The target is a carrier domain-containing protein from Streptomyces: MSSSAARGSGSDVDRIVTGHWRDTLQLDDDYEDYTFYELGGTSLTAAQLVLTLGRELGCRISVQAVADNPTLRQFRAHVLSIAAQAGA

The starting design is a 94-residue minibinder: SSAEELARAIDEALEGGRDPEALARLMDRALAVMDPETRRRALEALGRGDEEFFESDDPSWFEAAAAEVPGLSEEKRERARELLREHIAELIAQ

Modelled complex:
């Protein structure tokens, strides 16, 4: 139980983001370097994703964050940064 | 052609019986024709779960997009607006 009580661990944040990204887009794989929109995402599904993540991680994530970080790899890194700042 | 795509998205949403994919396409077509400031405010409201923004009548957030579709009947406009508003409210409540 080393640091999970202080904040969600980096691997927990990564797993949570990946899970919701895949659920939102109904994916059978990560497809880490395709964009959310290439994978069939829309503004409403991006909103659903960031609302769900924001509630679960306890931080605010804008819909613009998906547009600015449009691949899973980029978005996951961005959310981890937001979550780390909220824990500091 | 952006107006034509929005007109098709409206017809598809009205035919779809609350199909989430049709409503998502409708929202994207509407956002695409909106002025940049209204689009930005709508996206911010979605991201913070602000149901009141999407319920507002003065002016309706959807009306700026609907004005870009020539000959859109008042009935279609109101039905499409309400379907999209209800879908957004459901999305936010989850």
């Amino acid at each position: 139980m080393s640091s999970s009580a202080a904040r969600g661990s980096g691997s927990d944040v990564d797993r949570i983001v990946t899970g919701h990204w895949r659920d939102t887009l109904q994916l059978d794989d990560d497809y880490e370097d395709y964009t959310f929109y290439e994978l069939g995402g829309t503004s409403l599904t991006a909103a659903q994703l960031v609302l769900t993540l924001g509630r679960e991680l306890g931080c605010r994530i804008s819909v613009q964050a998906v547009a600015d970080n449009p691949t899973l790899r980029q978005f996951r890194a961005h959310v981890l940064s937001i979550a780390a700042q909220a824990g500091a | 052609s952006s107006a034509e795509e929005l007109a098709r998205a409206i017809d598809e949403a009205l035919e779809g019986g609350r199909d989430p994919e049709a409503l998502a396409r409708l929202m994207d077509r509407a956002l695409a024709v909106m002025d940049p400031e209204t689009r930005r405010r709508a996206l911010e409201a979605l991201g913070r779960g602000d149901e009141e923004f999407f319920e507002s009548d003065d002016p309706s957030w959807f009306e700026a997009a609907a004005a870009e579709v020539p000959g859109l009947s008042e009935e279609k406009r109101e039905r499409a607006r309400e379907l999209l508003r209800e879908h957004i409210a459901e999305l936010i409540a989850q």

The site is mostly helical. One stretch of the target runs from T42 and S43 past the nonpolar L44, A47, V50 and L51, and also presents Q48 and R55. Loop residues R60 and S62 then lead into V63 and Q64. At the start, the binder's second helix meets target T42 to L44, its third lies against target L44 and A47, and its sixth reaches from target L44 to R55.

All structures here are computed, and every effect on binding is a prediction from how a model rates the interface, not a measurement. Each trial alters the incumbent, the best design so far. Below, residues belong to the binder unless marked as the target's.

Trial 1 makes the swaps R8A/G47E/E51P. R8 and E51 have no steady target contact, while G47, in helix 3, grazes target V50, L51, I61 and V63. The variant scores far below the starting design. E47 rests against target S62 and V63 and hydrogen-bonds to the latter's backbone, while D28 loses its packing with target T42. No single swap can be blamed from this trial alone.

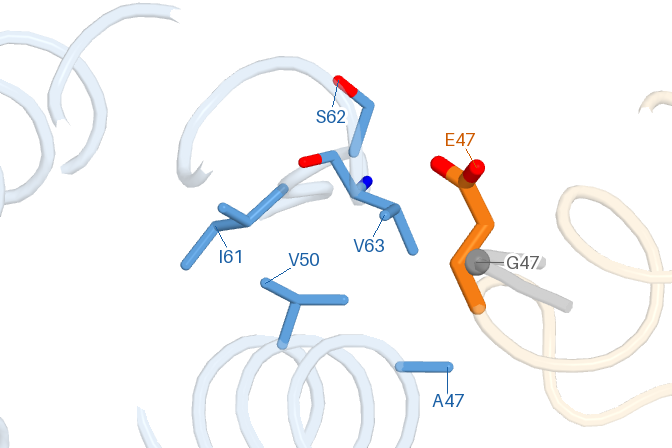
G47E near target A47, V50, I61, S62 and V63, with the old side chain gray, the new one orange and target residues blue. The close-ups each come from a single predicted structure, whose polar contacts are dashed; the discussion ignores those that don't recur across predictions.

Trial 2 tries H87Y in helix 6, where the histidine only brushes target L44. The swap is expected to help and is carried forward. The tyrosine makes no closer contact, but L43 now meets target S43 and E44 hydrogen-bonds to target S62, while A24 and D28 give up contacts around target T42. The larger ring may act indirectly, by changing how the helices sit.

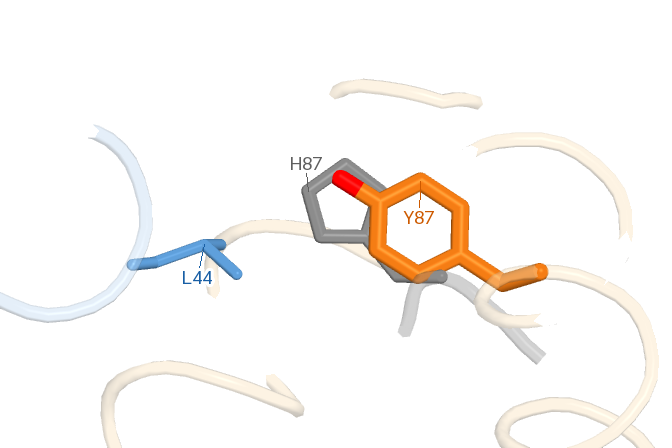
H87Y beside target L44.

Trial 3 makes I92F, at a helix 6 residue whose backbone hydrogen-bonds to target R55. It is predicted to destabilize the complex greatly. F92 leans on target L51, but the backbone bond disappears, as do the newly gained contacts of L43 and E44. Accommodating the ring probably pulls helix 3 out of position.

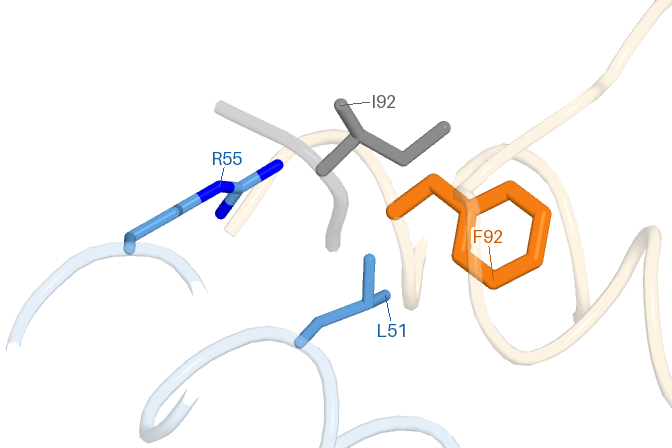
I92F with target L51 and R55.

Trial 4, L91H, replaces a neighboring leucine that lies against target Q48. It scores far below the incumbent. H91 bonds to that glutamine through its backbone, the binder shifts, and L43 and E44 again let go of target S43 and S62. A flat, polar ring seems a poor substitute for aliphatic packing here.

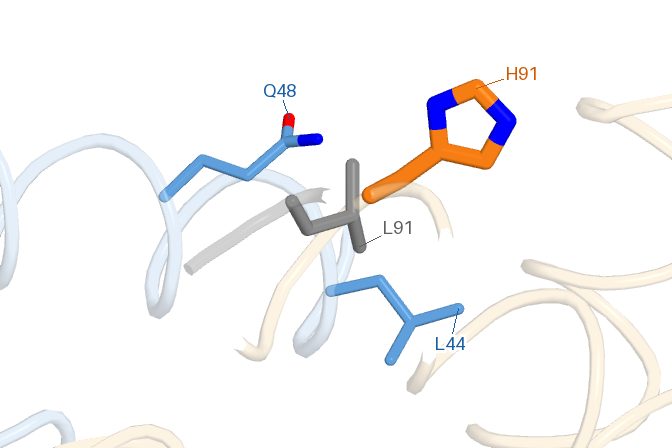
L91H with target L44 and Q48.

In trial 5, A24M lengthens a helix 2 side chain that skims target L44. The swap is expected to hurt badly. The methionine finds no steady partner, and R48 stops packing against target R60. There may be little room for bulk here, though the contacts do not explain so large a loss.

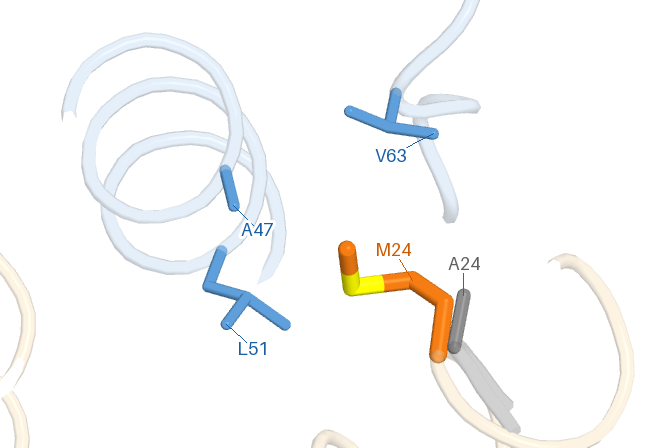
A24M with target A47, L51 and V63, the old binder laid onto the new pose.

Trial 6 tests G47E alone. In the incumbent, the glycine shares a main-chain hydrogen bond with target L51. The variant scores far lower. E47 again engages target S62 and the backbone of target V63, and E44 loses its hold on those same groups. The two glutamates appear to compete for one spot, and added contacts from D28 and L31 do not compensate.

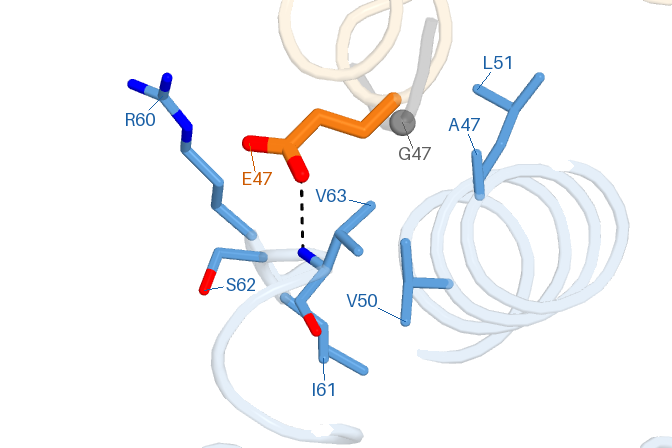
G47E among target A47, V50, L51 and R60 to V63.

Trial 7 makes D28E in helix 2, where the aspartate now only lightly touches target T42 and L44. The swap is predicted to stabilize the complex and joins H87Y in the incumbent. E28 hydrogen-bonds to target T42 and packs against both residues. The extra methylene probably brings the carboxylate within reach of the threonine while offering more nonpolar surface to the leucine.

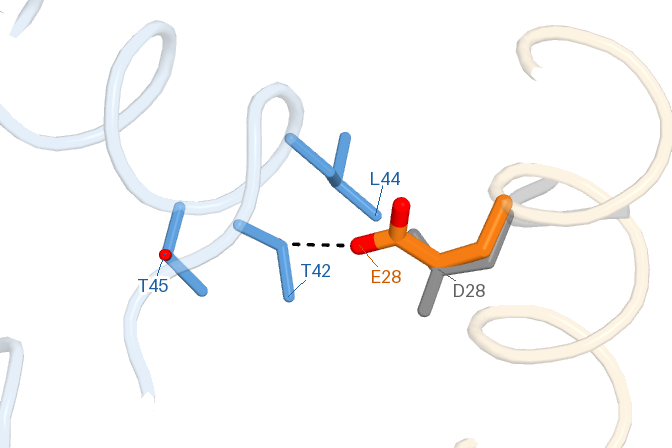
D28E with target T42, L44 and T45.

Trial 8, L43K, changes the helix 3 leucine that rests on target S43. It is expected to hurt severely. The model can no longer place the binder with confidence, so no new contacts can be read. A plausible cause is the cost of putting a charge where a hydrophobic side chain was packed.

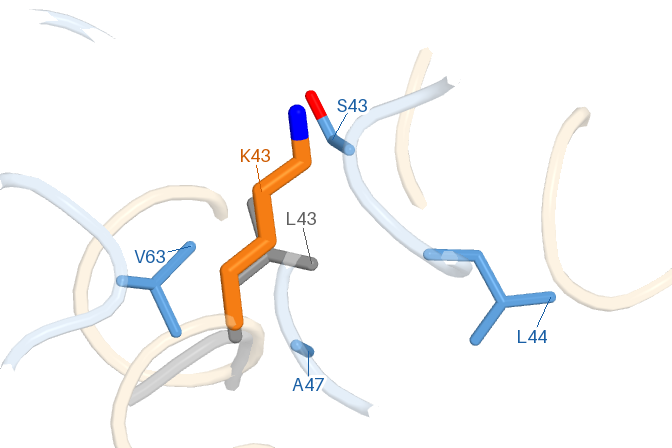
L43K laid onto the earlier design's pose, with target S43, L44, A47 and V63.

Trial 9 makes S60P, at a loop serine with no steady target contact. It scores about level with the incumbent and is not kept. The proline also stays clear of the target, and R48 parts from target R60 at no evident cost. The loop seems to tolerate a stiffer backbone.

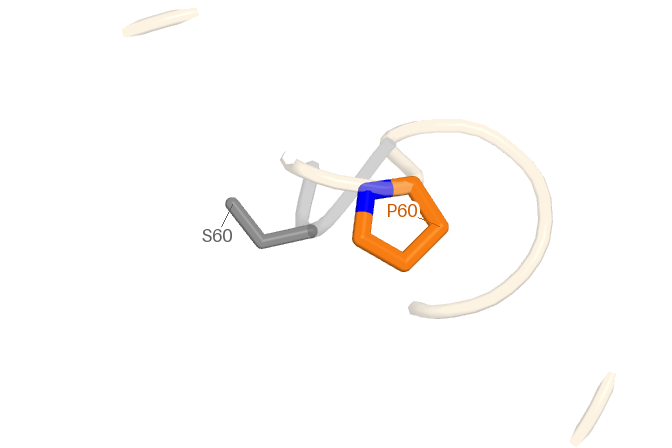
S60P, with no target residue close enough to draw.

Trial 10 tries R48A. This helix 3 arginine packs against target R60, bringing like charges together. Predicted binding is essentially unchanged, and the incumbent stays. A48 still touches target R60, but G47 loses its main-chain bond to target L51. Relief of repulsion may offset that loss, or neither may matter much.

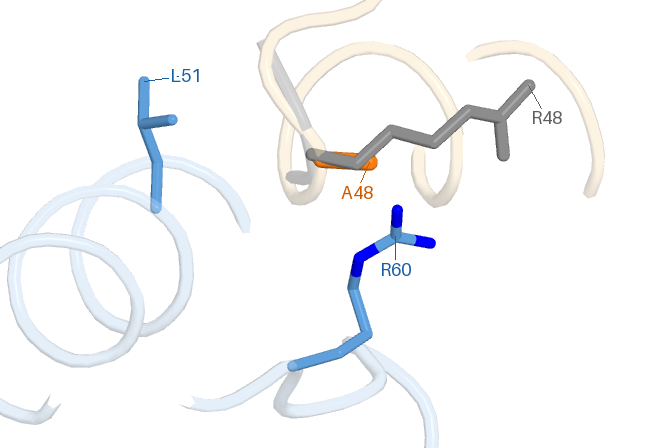
R48A with target L51 and R60.

In trial 11, M27A shortens a helix 2 methionine lying against target L44. The variant scores about the same and is set aside. The alanine hardly reaches the leucine, and R48 again leaves target R60. The methionine's packing appears dispensable.

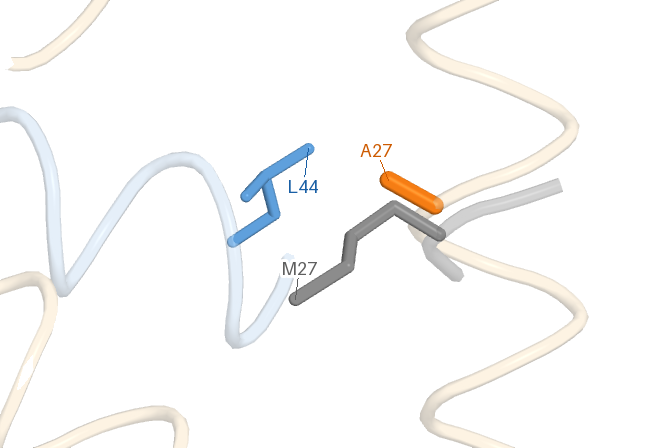
M27A beside target L44.

Trial 12 makes E28F, replacing the glutamate that bonds to target T42 and rests on target L44. It is predicted to destabilize the complex sharply, and no reliable binding arrangement emerges. Phenylalanine is bulky and cannot accept the hydrogen bond, which suggests that nonpolar surface alone is not enough here.

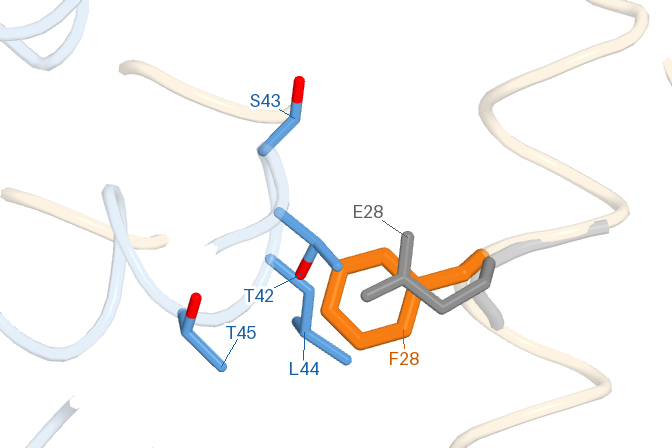
E28F laid onto the earlier design's pose, with target T42 to T45.

Trial 13 combines E28K/L31I/L91S. E28 holds target T42 and L44, L31 grazes target L44, and L91 lies against target Q48. The variant scores far below the incumbent, and its placement is uncertain. Reversing the charge at 28 and shrinking the leucine at 91 are both plausible causes, but the effects of the three swaps cannot be separated.

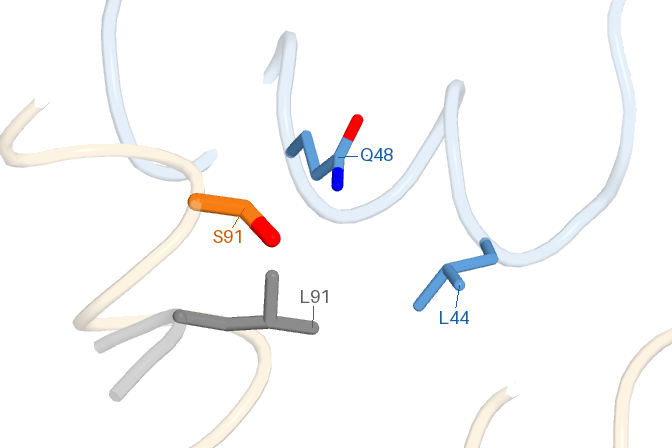
L91S with target L44 and Q48.

Trial 14 makes E44T in helix 3. The glutamate packs against target S62 and V63, and hydrogen-bonds to target S62 and the backbone of target V63 and Q64. The swap is expected to hurt. T44 keeps no steady contact, and G47 loses its bond to target L51. Threonine is probably too short to reach, and it lacks a carboxylate, which can accept several hydrogen bonds at once.

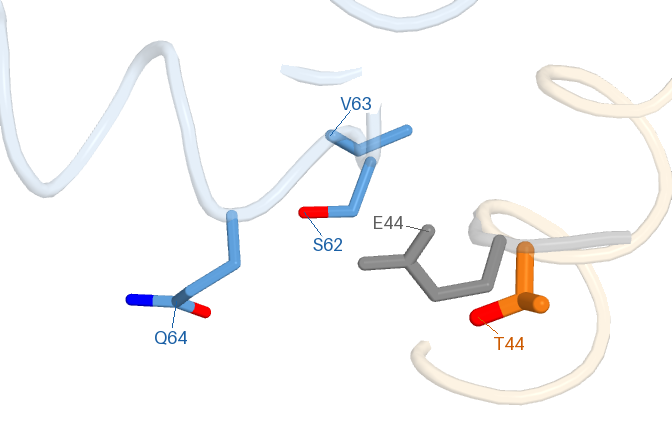
E44T with target S62, V63 and Q64.

Trial 15 combines G16S/F53Y/S60P, in helix 1, helix 4 and a loop, none in steady contact with the target. It scores above the incumbent, and all three swaps are kept. The new residues also stay off the target, so their contacts do not explain the gain. An effect on the binder's own fold is possible. S60P made little difference alone, but no one swap can take the credit.

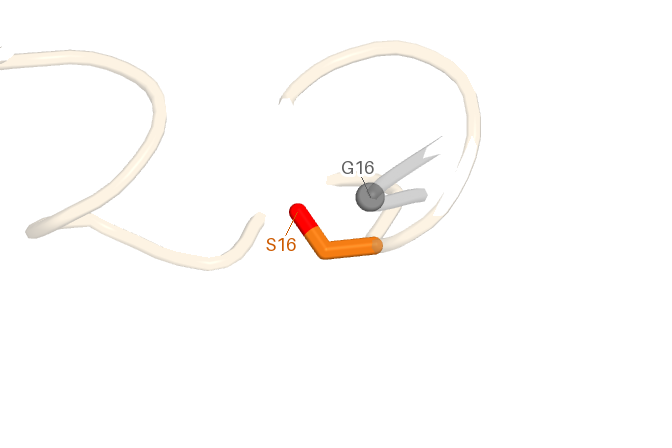
G16S, with no target residue near enough to show.

Trial 16 tries E44F. In the incumbent, E44 has its network with target S62, V63 and Q64, plus a salt bridge to target R60. The swap is predicted to destabilize the complex greatly. F44 merely brushes target S62 and Q64, and R48 loses its packing with target R60. Taken with E44T, this suggests the position needs both reach and hydrogen-bond acceptors.

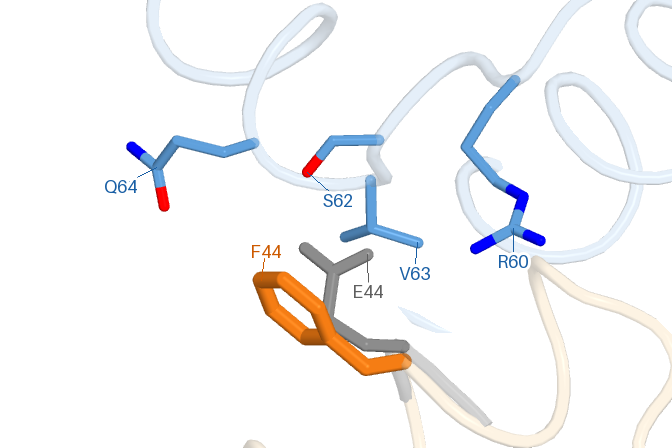
E44F with target R60, S62, V63 and Q64.

The best design carries G16S/D28E/F53Y/S60P/H87Y, scores far above the start and has a confidently predicted interface: SSAEELARAIDEALESGRDPEALARLMERALAVMDPETRRRALEALGRGDEEYFESDDPPWFEAAAAEVPGLSEEKRERARELLREYIAELIAQ

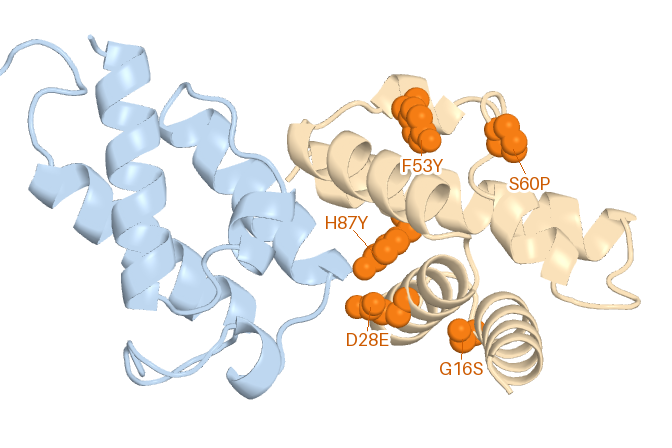
The final complex, with the target pale blue, the binder pale orange and side chains that differ from the start as orange spheres.

The predictions favor a binder with two glutamate anchors. E28 bonds to target T42 while covering target L44, and E44 engages target R60, S62 and the backbone of V63 and Q64. Aliphatic residues support them: L43 against target S43, L91 against target Q48, and I92, whose backbone bonds to target R55. L46 meets target A47, though no trial tests it. Tyrosine is preferred to histidine at 87, while M27 and R48 can each become alanine with little predicted effect.

The swaps to avoid are aromatic rings at 28, 44 and 92, threonine at 44, lysine at 43 and histidine at 91. Small residues fare better than the larger ones tried at 24 and 47, and glutamate at 47 shows that a new hydrogen bond can accompany a large predicted loss when an existing anchor is displaced.